# Fitting a minibinder to a TNase-like domain

Exposed aromatic rings invite a hydrophobic partner, but charged groups beside them are costly to remove from water unless something pairs with them. A binder faced both demands at this site on a TNase-like domain-containing protein from Nitrospirales, where tryptophan and phenylalanine lay among arginines and acidic residues.

The target sequence: MHKVAWIFMLTIVSVGLEAYGSVSDADFTRQTAHVVWVFDGDTIVVTLPGKSGNYEANLMAVDAAGWGEDGGSCYALEAAEFLRSLIFDKDIVITWDSADKIDRRGRLLVYAEIDGKDVNADVIRRGNAWVPRKYPADKKAEYIEIERVARESKIGLWETCPERYLKHRPPM

The starting design, a 66-residue minibinder: MVYPEETVKQILEMSEEEFEEYITMIINMHAEGRGLSEEEKKKLLKSNKEFPKKEKKKYLEKKKKQ

Co-folded model of the target and the binder:
């Protein structure tokens, strides 16, 4: 009984690791993904062609409003509703950064496009998100400029949110 | 992170009770994977429960017309 249970556990773990570890550089191509769910303003769940399961993905170089260490929740609902209105239950085209494609928690890191438009840029442009400065990203400089315009124009979160909710955001 | 292979159609066809159980499970998995506080999890769960009410209504009305 112990030996049979041990073998069964090893088989289950092996299968899980193989499925998880099958995502490789060859899988990181420009491809169409279907958006099954949108948790908030930067985190979604997608299907991938030829893969089973529903994959969590974050918008690369995007930190949506309401995602702060001190429970900063200003504009969080608005950011979520904006992203949902753009992509929920739709096909998007995803592309990948030259740096990390998967974060430490196993989430895909993607650039999303719909109808020829950059979704990552659009959430920033409309004041629903900012660009984290700490990590590399191919489009980082482009997105920082879009963020600067939104911030200086007082768009979205930049108009609505009190300074204390913004203190952990990138410098002006 | 990988979730059960539910389609949008399957999610929107759930009864109110089935959906409540489903979305609670999914949000708990997401929150644990992200290290969210209990307060953050509550806000996220509320948002994810409210969002599909309009979408579910639209889906069911479209299904009746077919």
């Amino acid at each position: 009984m112990h030996k049979v249970a041990w073998i069964f556990m090893l088989t289950i773990v092996s299968v899980g690791l193989e499925a998880y570890g099958s995502v490789s550089d060859a899988d990181f191509t420009r491809q169409t993904a279907h958006v099954v769910w949108v948790f908030d303003g930067d985190t979604i769940v997608v299907t991938l062609p030829g893969k089973s399961g529903n994959y969590e993905a974050n918008l690369m170089a995007v930190d949506a409003a309401g995602w702060g260490e001190d429970g900063g929740s200003c504009y969080a609902l608005e950011a979520a509703e904006f992203l949902r209105s753009l992509i929920f239950d739709k096909d998007i085209v995803i592309t990948w950064d030259s740096a990390d494609k998967i974060d430490r928690r196993g989430r895909l890191l993607v650039y999303a496009e719909i109808d020829g438009k950059d979704v990552n840029a659009d959430v920033i442009r409309r004041g629903n998100a900012w660009v984290p400065r700490k990590y590399p990203a191919d489009k980082k400089a482009e997105y920082i400029e879009i963020e600067r315009v939104a911030r200086e124009s007082k768009i979205g979160l930049w108009e609505t949110c009190p300074e204390r909710y913004l203190k952990h955001r990138p410098p002006m | 992170m990988v979730y059960p292979e539910e389609t949008v159609k399957q999610i929107l066809e759930m009864s109110e009770e089935e959906f409540e159980e489903y979305i609670t499970m999914i949000i708990n998995m997401h929150a644990e994977g992200r290290g969210l506080s209990e307060e953050e999890k509550k806000k996220l769960l509320k948002s994810n429960k409210e969002f599909p009410k309009k979408e579910k209504k639209k889906y069911l009305e479209k299904k009746k017309k077919q």

In the starting model, the binder's N-terminal loop made backbone hydrogen bonds with target Asn54, Glu56 and Gly106. Its three helices gathered around target Trp37 and Phe39, with helix 3 also reaching Arg84 and Phe88. A script chose the mutations, and each trial was built on the running best and compared with it. Binding was never measured, and all structures and outcomes here were computed.

Trial 1. The mutation p.Glu6Val scored above the starting design and became the running best. This position in the N-terminal loop hydrogen-bonded to target Asn54 through its backbone, both before and after, so the contacts did not explain the gain. Valine's branched side chain may have favored an extended backbone, or removing the charge may have helped.

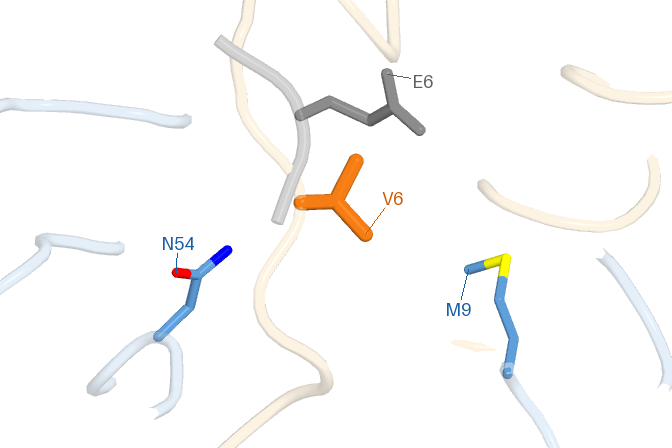
The p.Glu6Val site, with the old side chain in gray, the new one in orange, and target Met9 and Asn54 in blue. Here and below, any dashes link polar atoms that lie close in one sampled model; the discussion ignores those that don't recur across predictions.

Trial 2. Together, p.Ile11Thr, p.Leu44Phe and p.Phe51Leu were predicted to be highly damaging. In helix 1, threonine only grazed target Trp37, where isoleucine had rested. In helix 3, Leu51 kept target Arg84 but gave up Trp37 and Phe88, while Phe44 added target Phe39 and Asp40 to an existing contact with Trp67. Uncovering Trp37 was a plausible cause, though no mutation was isolated.

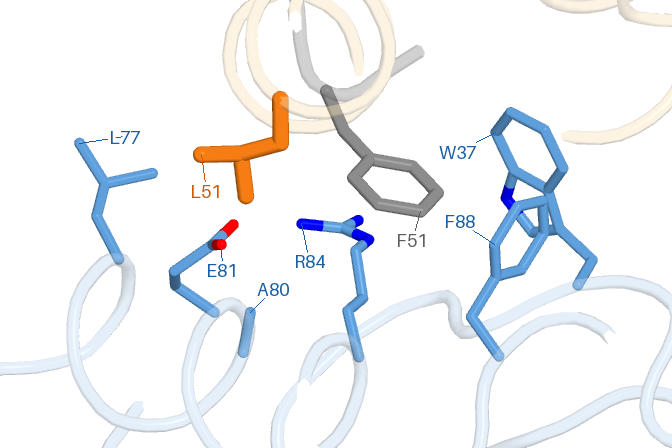
The p.Phe51Leu site, with target residues including Trp37, Arg84 and Phe88.

Trial 3. The combination of p.Met1Tyr, p.Glu18Ile and p.His30Leu scored far below the running best. Tyr1 retained the backbone bonds to target Glu56 and Gly106. In helix 2, Ile18 found a new partner in target Val4, while Leu30 stayed against target Phe39 but lost histidine's contact with Thr43 and hydrogen bond to Glu56. Leucine's side chain cannot donate such a bond, which may have contributed.

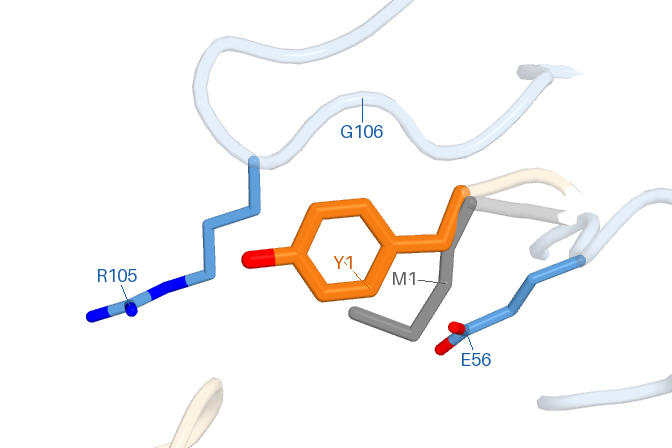
The p.Met1Tyr site beside target Glu56, Arg105 and Gly106.

Trial 4. On its own, p.Tyr3Thr was predicted to be damaging. The loop tyrosine had lain against target Phe39, Val45 and Glu56 and hydrogen-bonded to Glu56. Threonine preserved only the backbone bond to target Asn54. Both side chains carry a hydroxyl, so the ring's surface and reach probably made the difference.

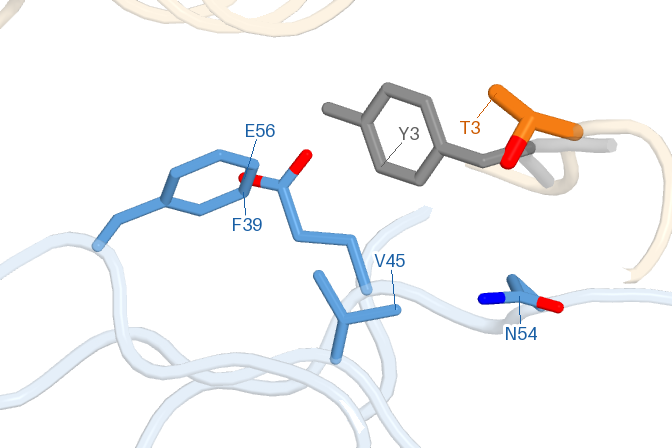
The p.Tyr3Thr site with target Phe39, Val45, Asn54 and Glu56.

Trial 5. A design carrying p.Val6Ile, p.Glu17Leu and p.Ile26Leu scored about level with the running best and was not kept. Ile6 maintained the backbone bond to target Asn54, and position 17 had no lasting target contact in either form. Leu26, in helix 2, touched target Trp37 as well as Phe39, but the extra hydrophobic contact brought no net gain in this company.

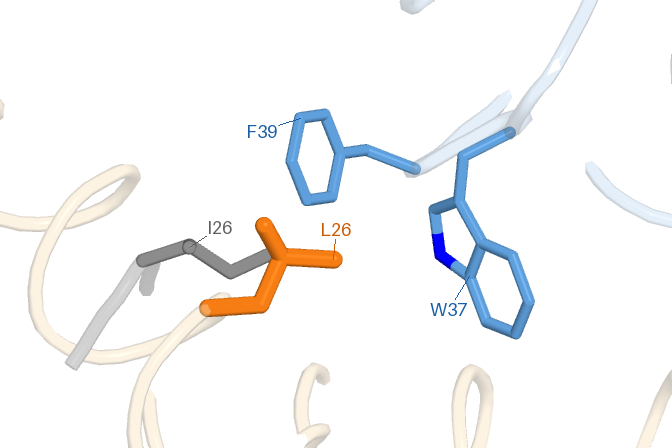
The p.Ile26Leu site with target Trp37 and Phe39.

Trial 6. With p.Pro4Ile, p.Phe19Trp and p.His30Lys, the design scored below the running best. Ile4 reached target Trp37 and Phe39, Trp19 remained against Trp37, and Lys30 replaced the hydrogen bond to target Glu56 with a salt bridge. However, the binder shifted, and its Met1 lost the backbone bonds to target Glu56 and Gly106. Attractive local contacts may have come at the expense of the overall fit.

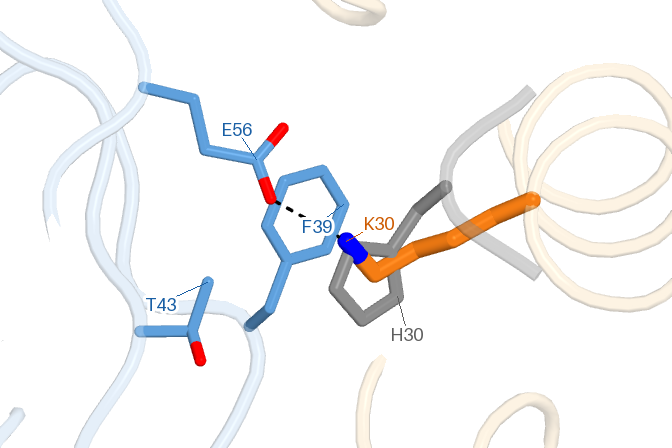
The p.His30Lys site with target Phe39, Thr43 and Glu56.

Trial 7. The set p.Met1Ala, p.Glu40Thr and p.Phe51Ser was predicted to be severely damaging. Ala1 kept the terminal backbone bonds. In helix 3, Thr40 traded contact with target Trp67 and Gly68 for a hydrogen bond to the Gly68 backbone. Ser51 hydrogen-bonded to target Arg84 but no longer reached Trp37 or Phe88. As in trial 2, the missing ring at position 51 was a likely contributor.

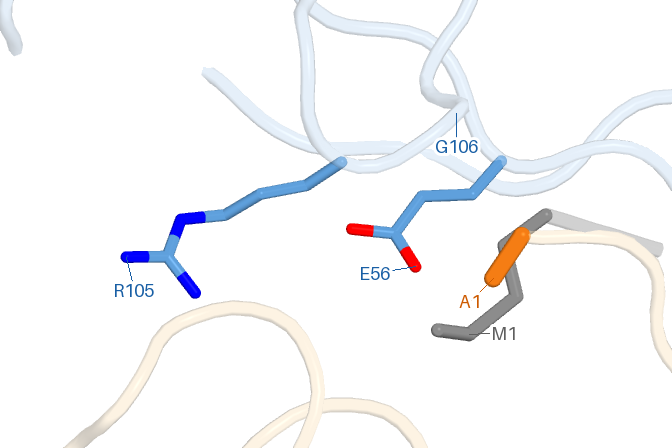
The p.Met1Ala site beside target Glu56, Arg105 and Gly106.

Trial 8. The single mutation p.Leu44Met was predicted to be tolerated, leaving the running best unchanged. Like leucine, methionine leaned on target Trp67 from helix 3, and it also reached target Asp40. Either nonpolar side chain seemed adequate here.

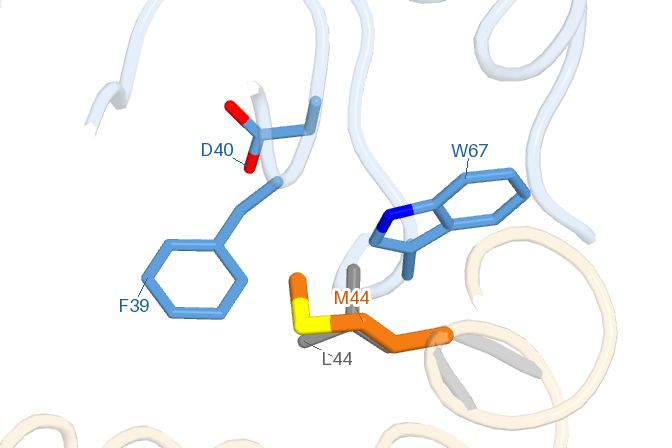
The p.Leu44Met site with target Phe39, Asp40 and Trp67.

Trial 9. The single mutation p.Ile23Met scored far below the running best. Both residues met target Trp37 from helix 2, so no lost contact accounted for the drop. Isoleucine is compact and branched, whereas methionine is long and flexible, suggesting that exact shape mattered, either against the ring or within the binder's own core.

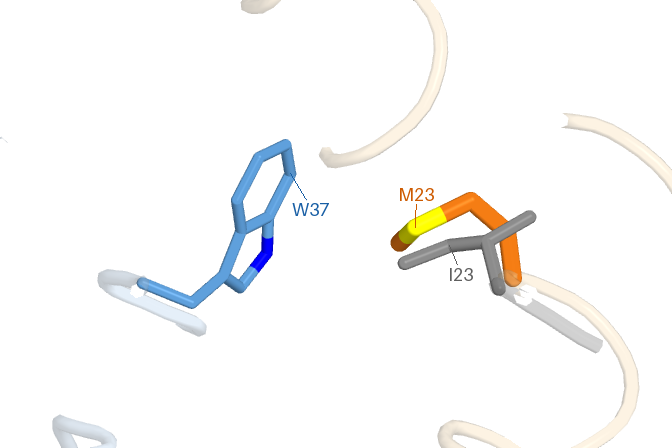
The p.Ile23Met site beside target Trp37.

Trial 10. Tested alone, p.Phe19Trp was predicted to be damaging. This helix 2 position touched target Trp37 with either side chain, leaving the cause unclear, although the larger indole may have fitted less comfortably. The result also suggested that this mutation contributed to the decline in trial 6.

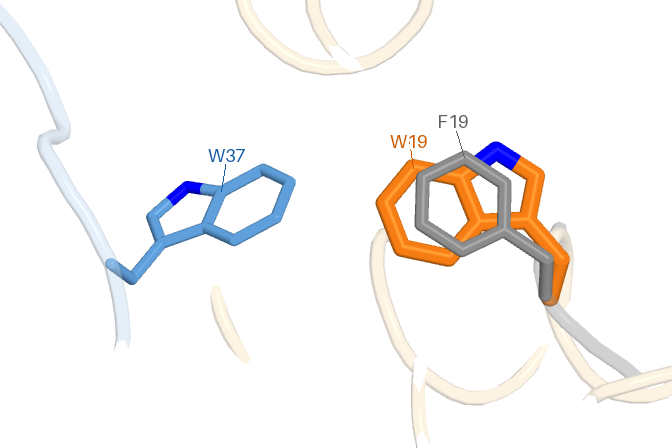
The p.Phe19Trp site beside target Trp37.

Trial 11. Combining p.Met1Phe, p.Glu18Gly and p.Tyr22Pro gave a design that scored far below the running best. The binder could not be placed reliably, so its new contacts could not be interpreted. Met1 had bonded to the target backbone, while positions 18 and 22 had lacked stable target contacts. Both lay in helix 2, which flexible glycine and proline, with no backbone amide hydrogen, may have destabilized.

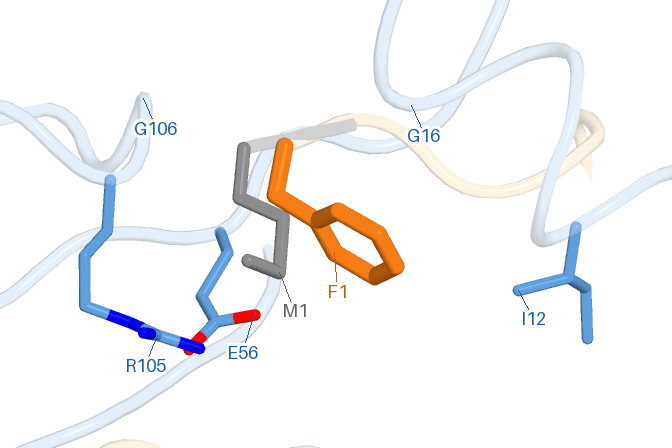
The p.Met1Phe site, with target residues including Glu56, Arg105 and Gly106.

Trial 12. The pair p.Ser47Asp and p.Glu55Arg was predicted to be advantageous, and both helix 3 mutations were carried forward. Asp47 stayed against target Trp67 and turned a hydrogen bond with Arg84 into a salt bridge, despite the nearby negative charge of target Glu81. Arg55 lay against target Phe88, as glutamate had. Charge pairing or arginine's suitability for aromatic faces could have helped, but the trial did not separate them.

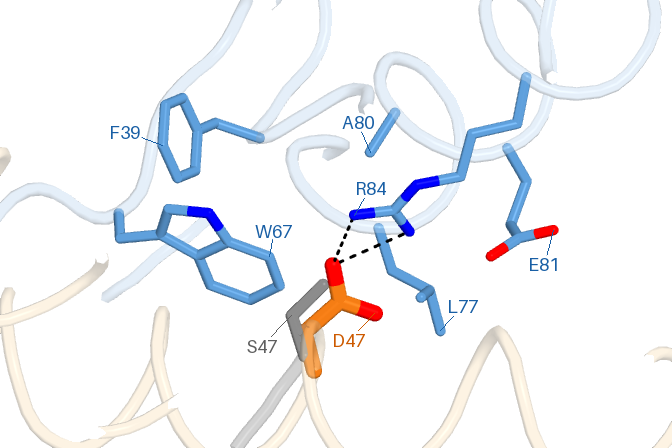
The p.Ser47Asp site, with target residues including Trp67, Glu81 and Arg84.

Trial 13. Together, p.Gly33Ser, p.Ser37His and p.Pro52Gly scored above the running best and were adopted. Ser33, in helix 2, kept a backbone bond to target Arg105. In the following loop, His37 touched target Glu69 without serine's hydrogen bond, and in helix 3, Gly52 largely withdrew from target Trp37. Binder Glu39 gained contact with target Asp70, while binder Arg34 lost a salt bridge to target Asp40. These contacts offered no clear explanation for the improvement.

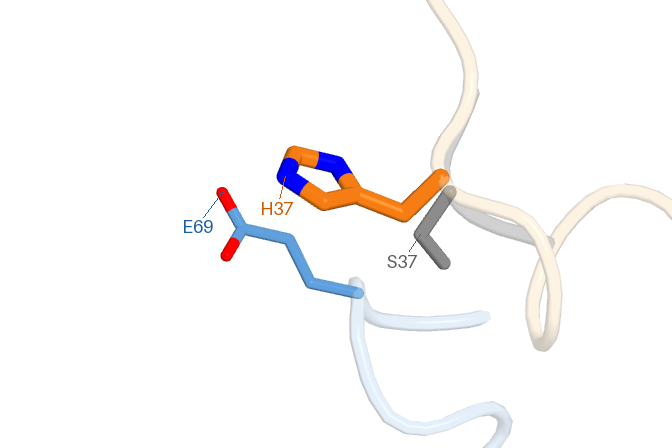
The p.Ser37His site beside target Glu69.

Trial 14. The pair p.Val2Ile and p.Asp47Ser scored on a par with the running best and was not retained. Ile2 covered target Gly53 and Tyr55 as valine had. Ser47 lost contact with target Leu77 and returned to a hydrogen bond with Arg84. Unless Ile2 compensated, the salt bridge was dispensable by this stage, a reason for caution in crediting it for trial 12.

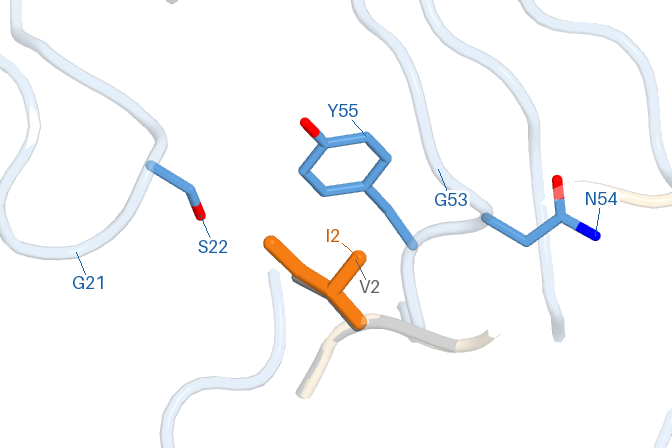
The p.Val2Ile site, with target residues including Gly53, Asn54 and Tyr55.

Trial 15. Introduced together, p.Glu5Asp and p.Arg34Met were predicted to be tolerated, and the running best stood. The shorter Asp5 still touched target Gly53 but lost the hydrogen bond to its backbone and the contact with Ser52. In helix 2, Met34 rested against target Arg105 and Arg107, removing a positive charge from beside Arg107. The effects may have cancelled, or both may have been small.

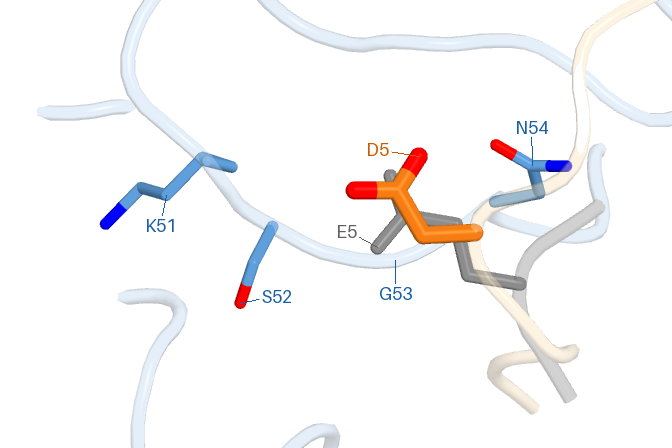
The p.Glu5Asp site with target Lys51, Ser52, Gly53 and Asn54.

Trial 16. With p.Glu40Ile, the design scored about the same as the running best and was set aside. Isoleucine added target Glu69 to this helix 3 position's contacts with Trp67 and Gly68, while binder Ser33 lost its backbone bond to target Arg105. A negative charge at position 40 appeared unnecessary.

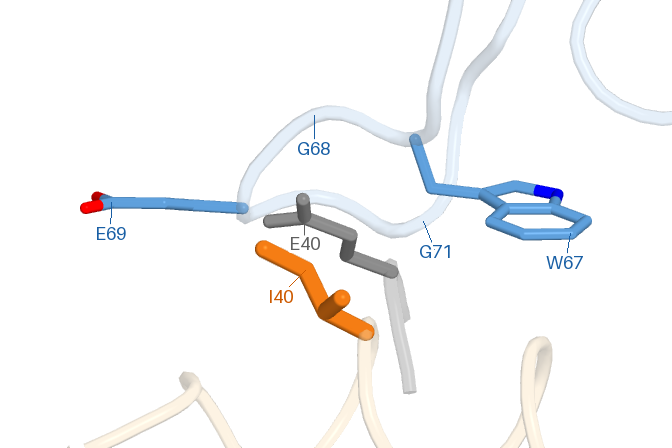
The p.Glu40Ile site with target Trp67, Gly68, Glu69 and Gly71.

Trial 17. The combination of p.Glu5Ile, p.Tyr22Trp and p.Gly52Ser was predicted to be highly damaging. Ile5 kept target Ser52 but lost Gly53, including the hydrogen bond. Trp22 and Ser52 both engaged target Trp37, and binder Arg34 gained salt bridges to target Asp40 and Asp42. Meanwhile, binder Met1, Val2 and Tyr3 lost packing against target Glu56, Gly53 and Phe39, respectively. Crowding around Trp37 may have loosened the N-terminal loop.

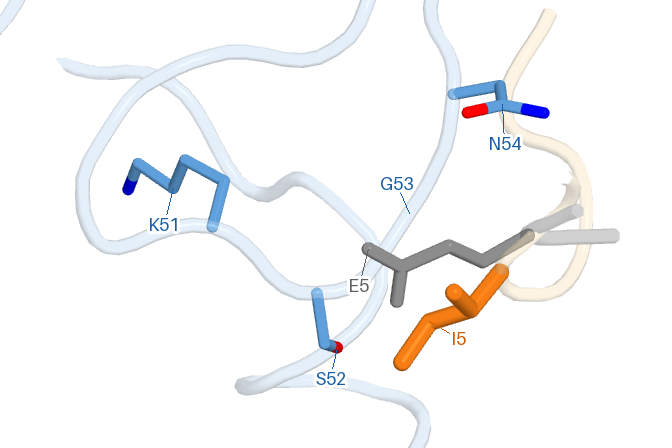
The p.Glu5Ile site with target Lys51, Ser52, Gly53 and Asn54.

Trial 18. A design with p.Val2Lys, p.Glu5Leu and p.Arg55Lys scored below the running best. The target partners stayed the same: Gly53 and Tyr55 for Lys2, Ser52 and Gly53 for Leu5, and Phe88 for Lys55. Leucine could not reproduce the hydrogen bond to Gly53, but trial 15 had lost that bond without a net penalty, so either lysine may also have contributed.

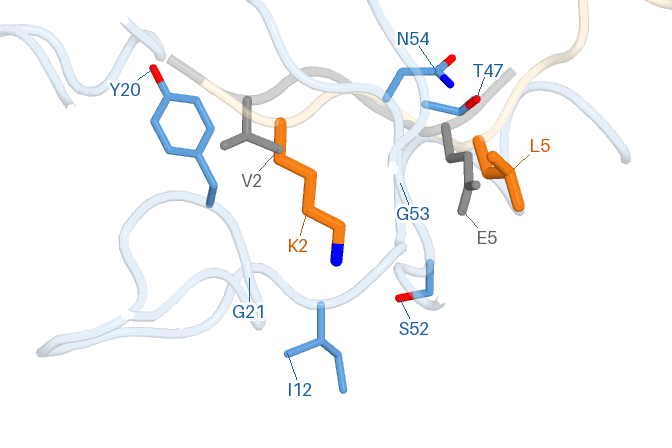
The p.Val2Lys and p.Glu5Leu sites, with target residues including Ser52, Gly53 and Asn54.

Trial 19. The mutation p.Gly35Tyr was predicted to be tolerated but was not carried forward. In the loop after helix 2, tyrosine settled against target Arg105, which glycine had only brushed. Aromatic rings often pair well with arginine, yet this added contact produced no evident benefit.

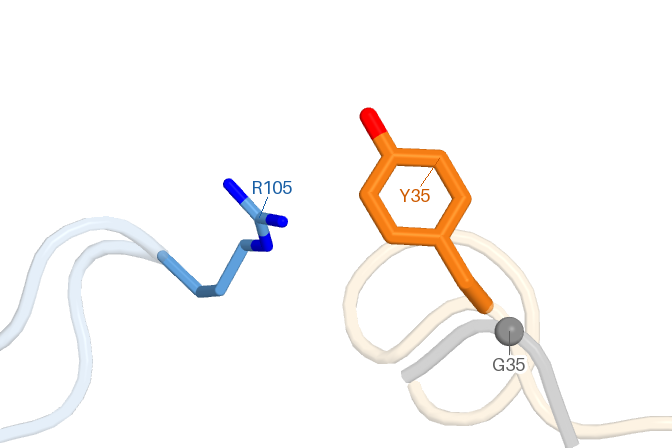
The p.Gly35Tyr site beside target Arg105.

The overall best was the design from trial 13, which scored far above the start and had a confidently predicted interface. It carried p.Glu6Val, p.Gly33Ser, p.Ser37His, p.Ser47Asp, p.Pro52Gly and p.Glu55Arg.

Its sequence: MVYPEVTVKQILEMSEEEFEEYITMIINMHAESRGLHEEEKKKLLKDNKEFGKKRKKKYLEKKKKQ

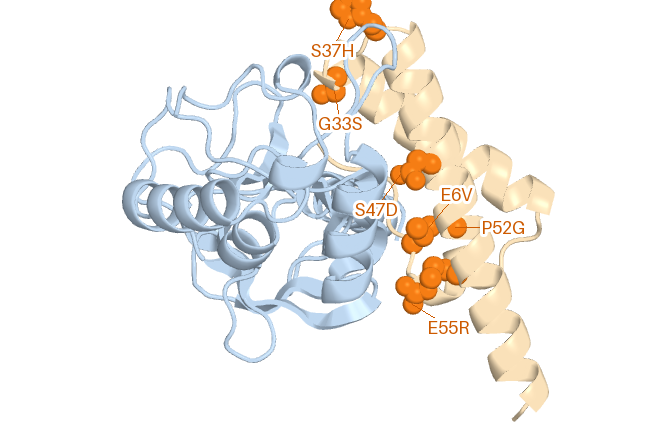
The whole final complex, with the target in pale blue, the binder in pale orange and side chains that differ from the start as orange spheres.

The predictions favored a closely fitted hydrophobic cover for target Trp37 and Phe39. Binder Ile11, Phe19, Ile23 and Phe51 surrounded the tryptophan, Tyr3, Ile26, Ile27 and His30 met the phenylalanine, and Asn48 hydrogen-bonded to both. Single mutations gave the clearest evidence, favoring tyrosine over threonine at position 3, valine over glutamate at 6, phenylalanine over tryptophan at 19 and isoleucine over methionine at 23. Support for an aromatic ring at 51 and histidine at 30 came only from combined mutations.

Around that center, the favored designs held their N-terminal backbone against target Asn54, Glu56 and Gly106, and offered Glu56 hydrogen bonds from binder Tyr3 and His30. A small polar residue at 47, aspartate or serine, suited target Arg84, and arginine at 55 was a plausible match for target Phe88. Binder positions 35, 40 and 44 had room for variation. The predictions argued against trimming or reshaping the side chains around target Trp37, displacing the N-terminal loop, or placing helix breakers in the midst of helix 2.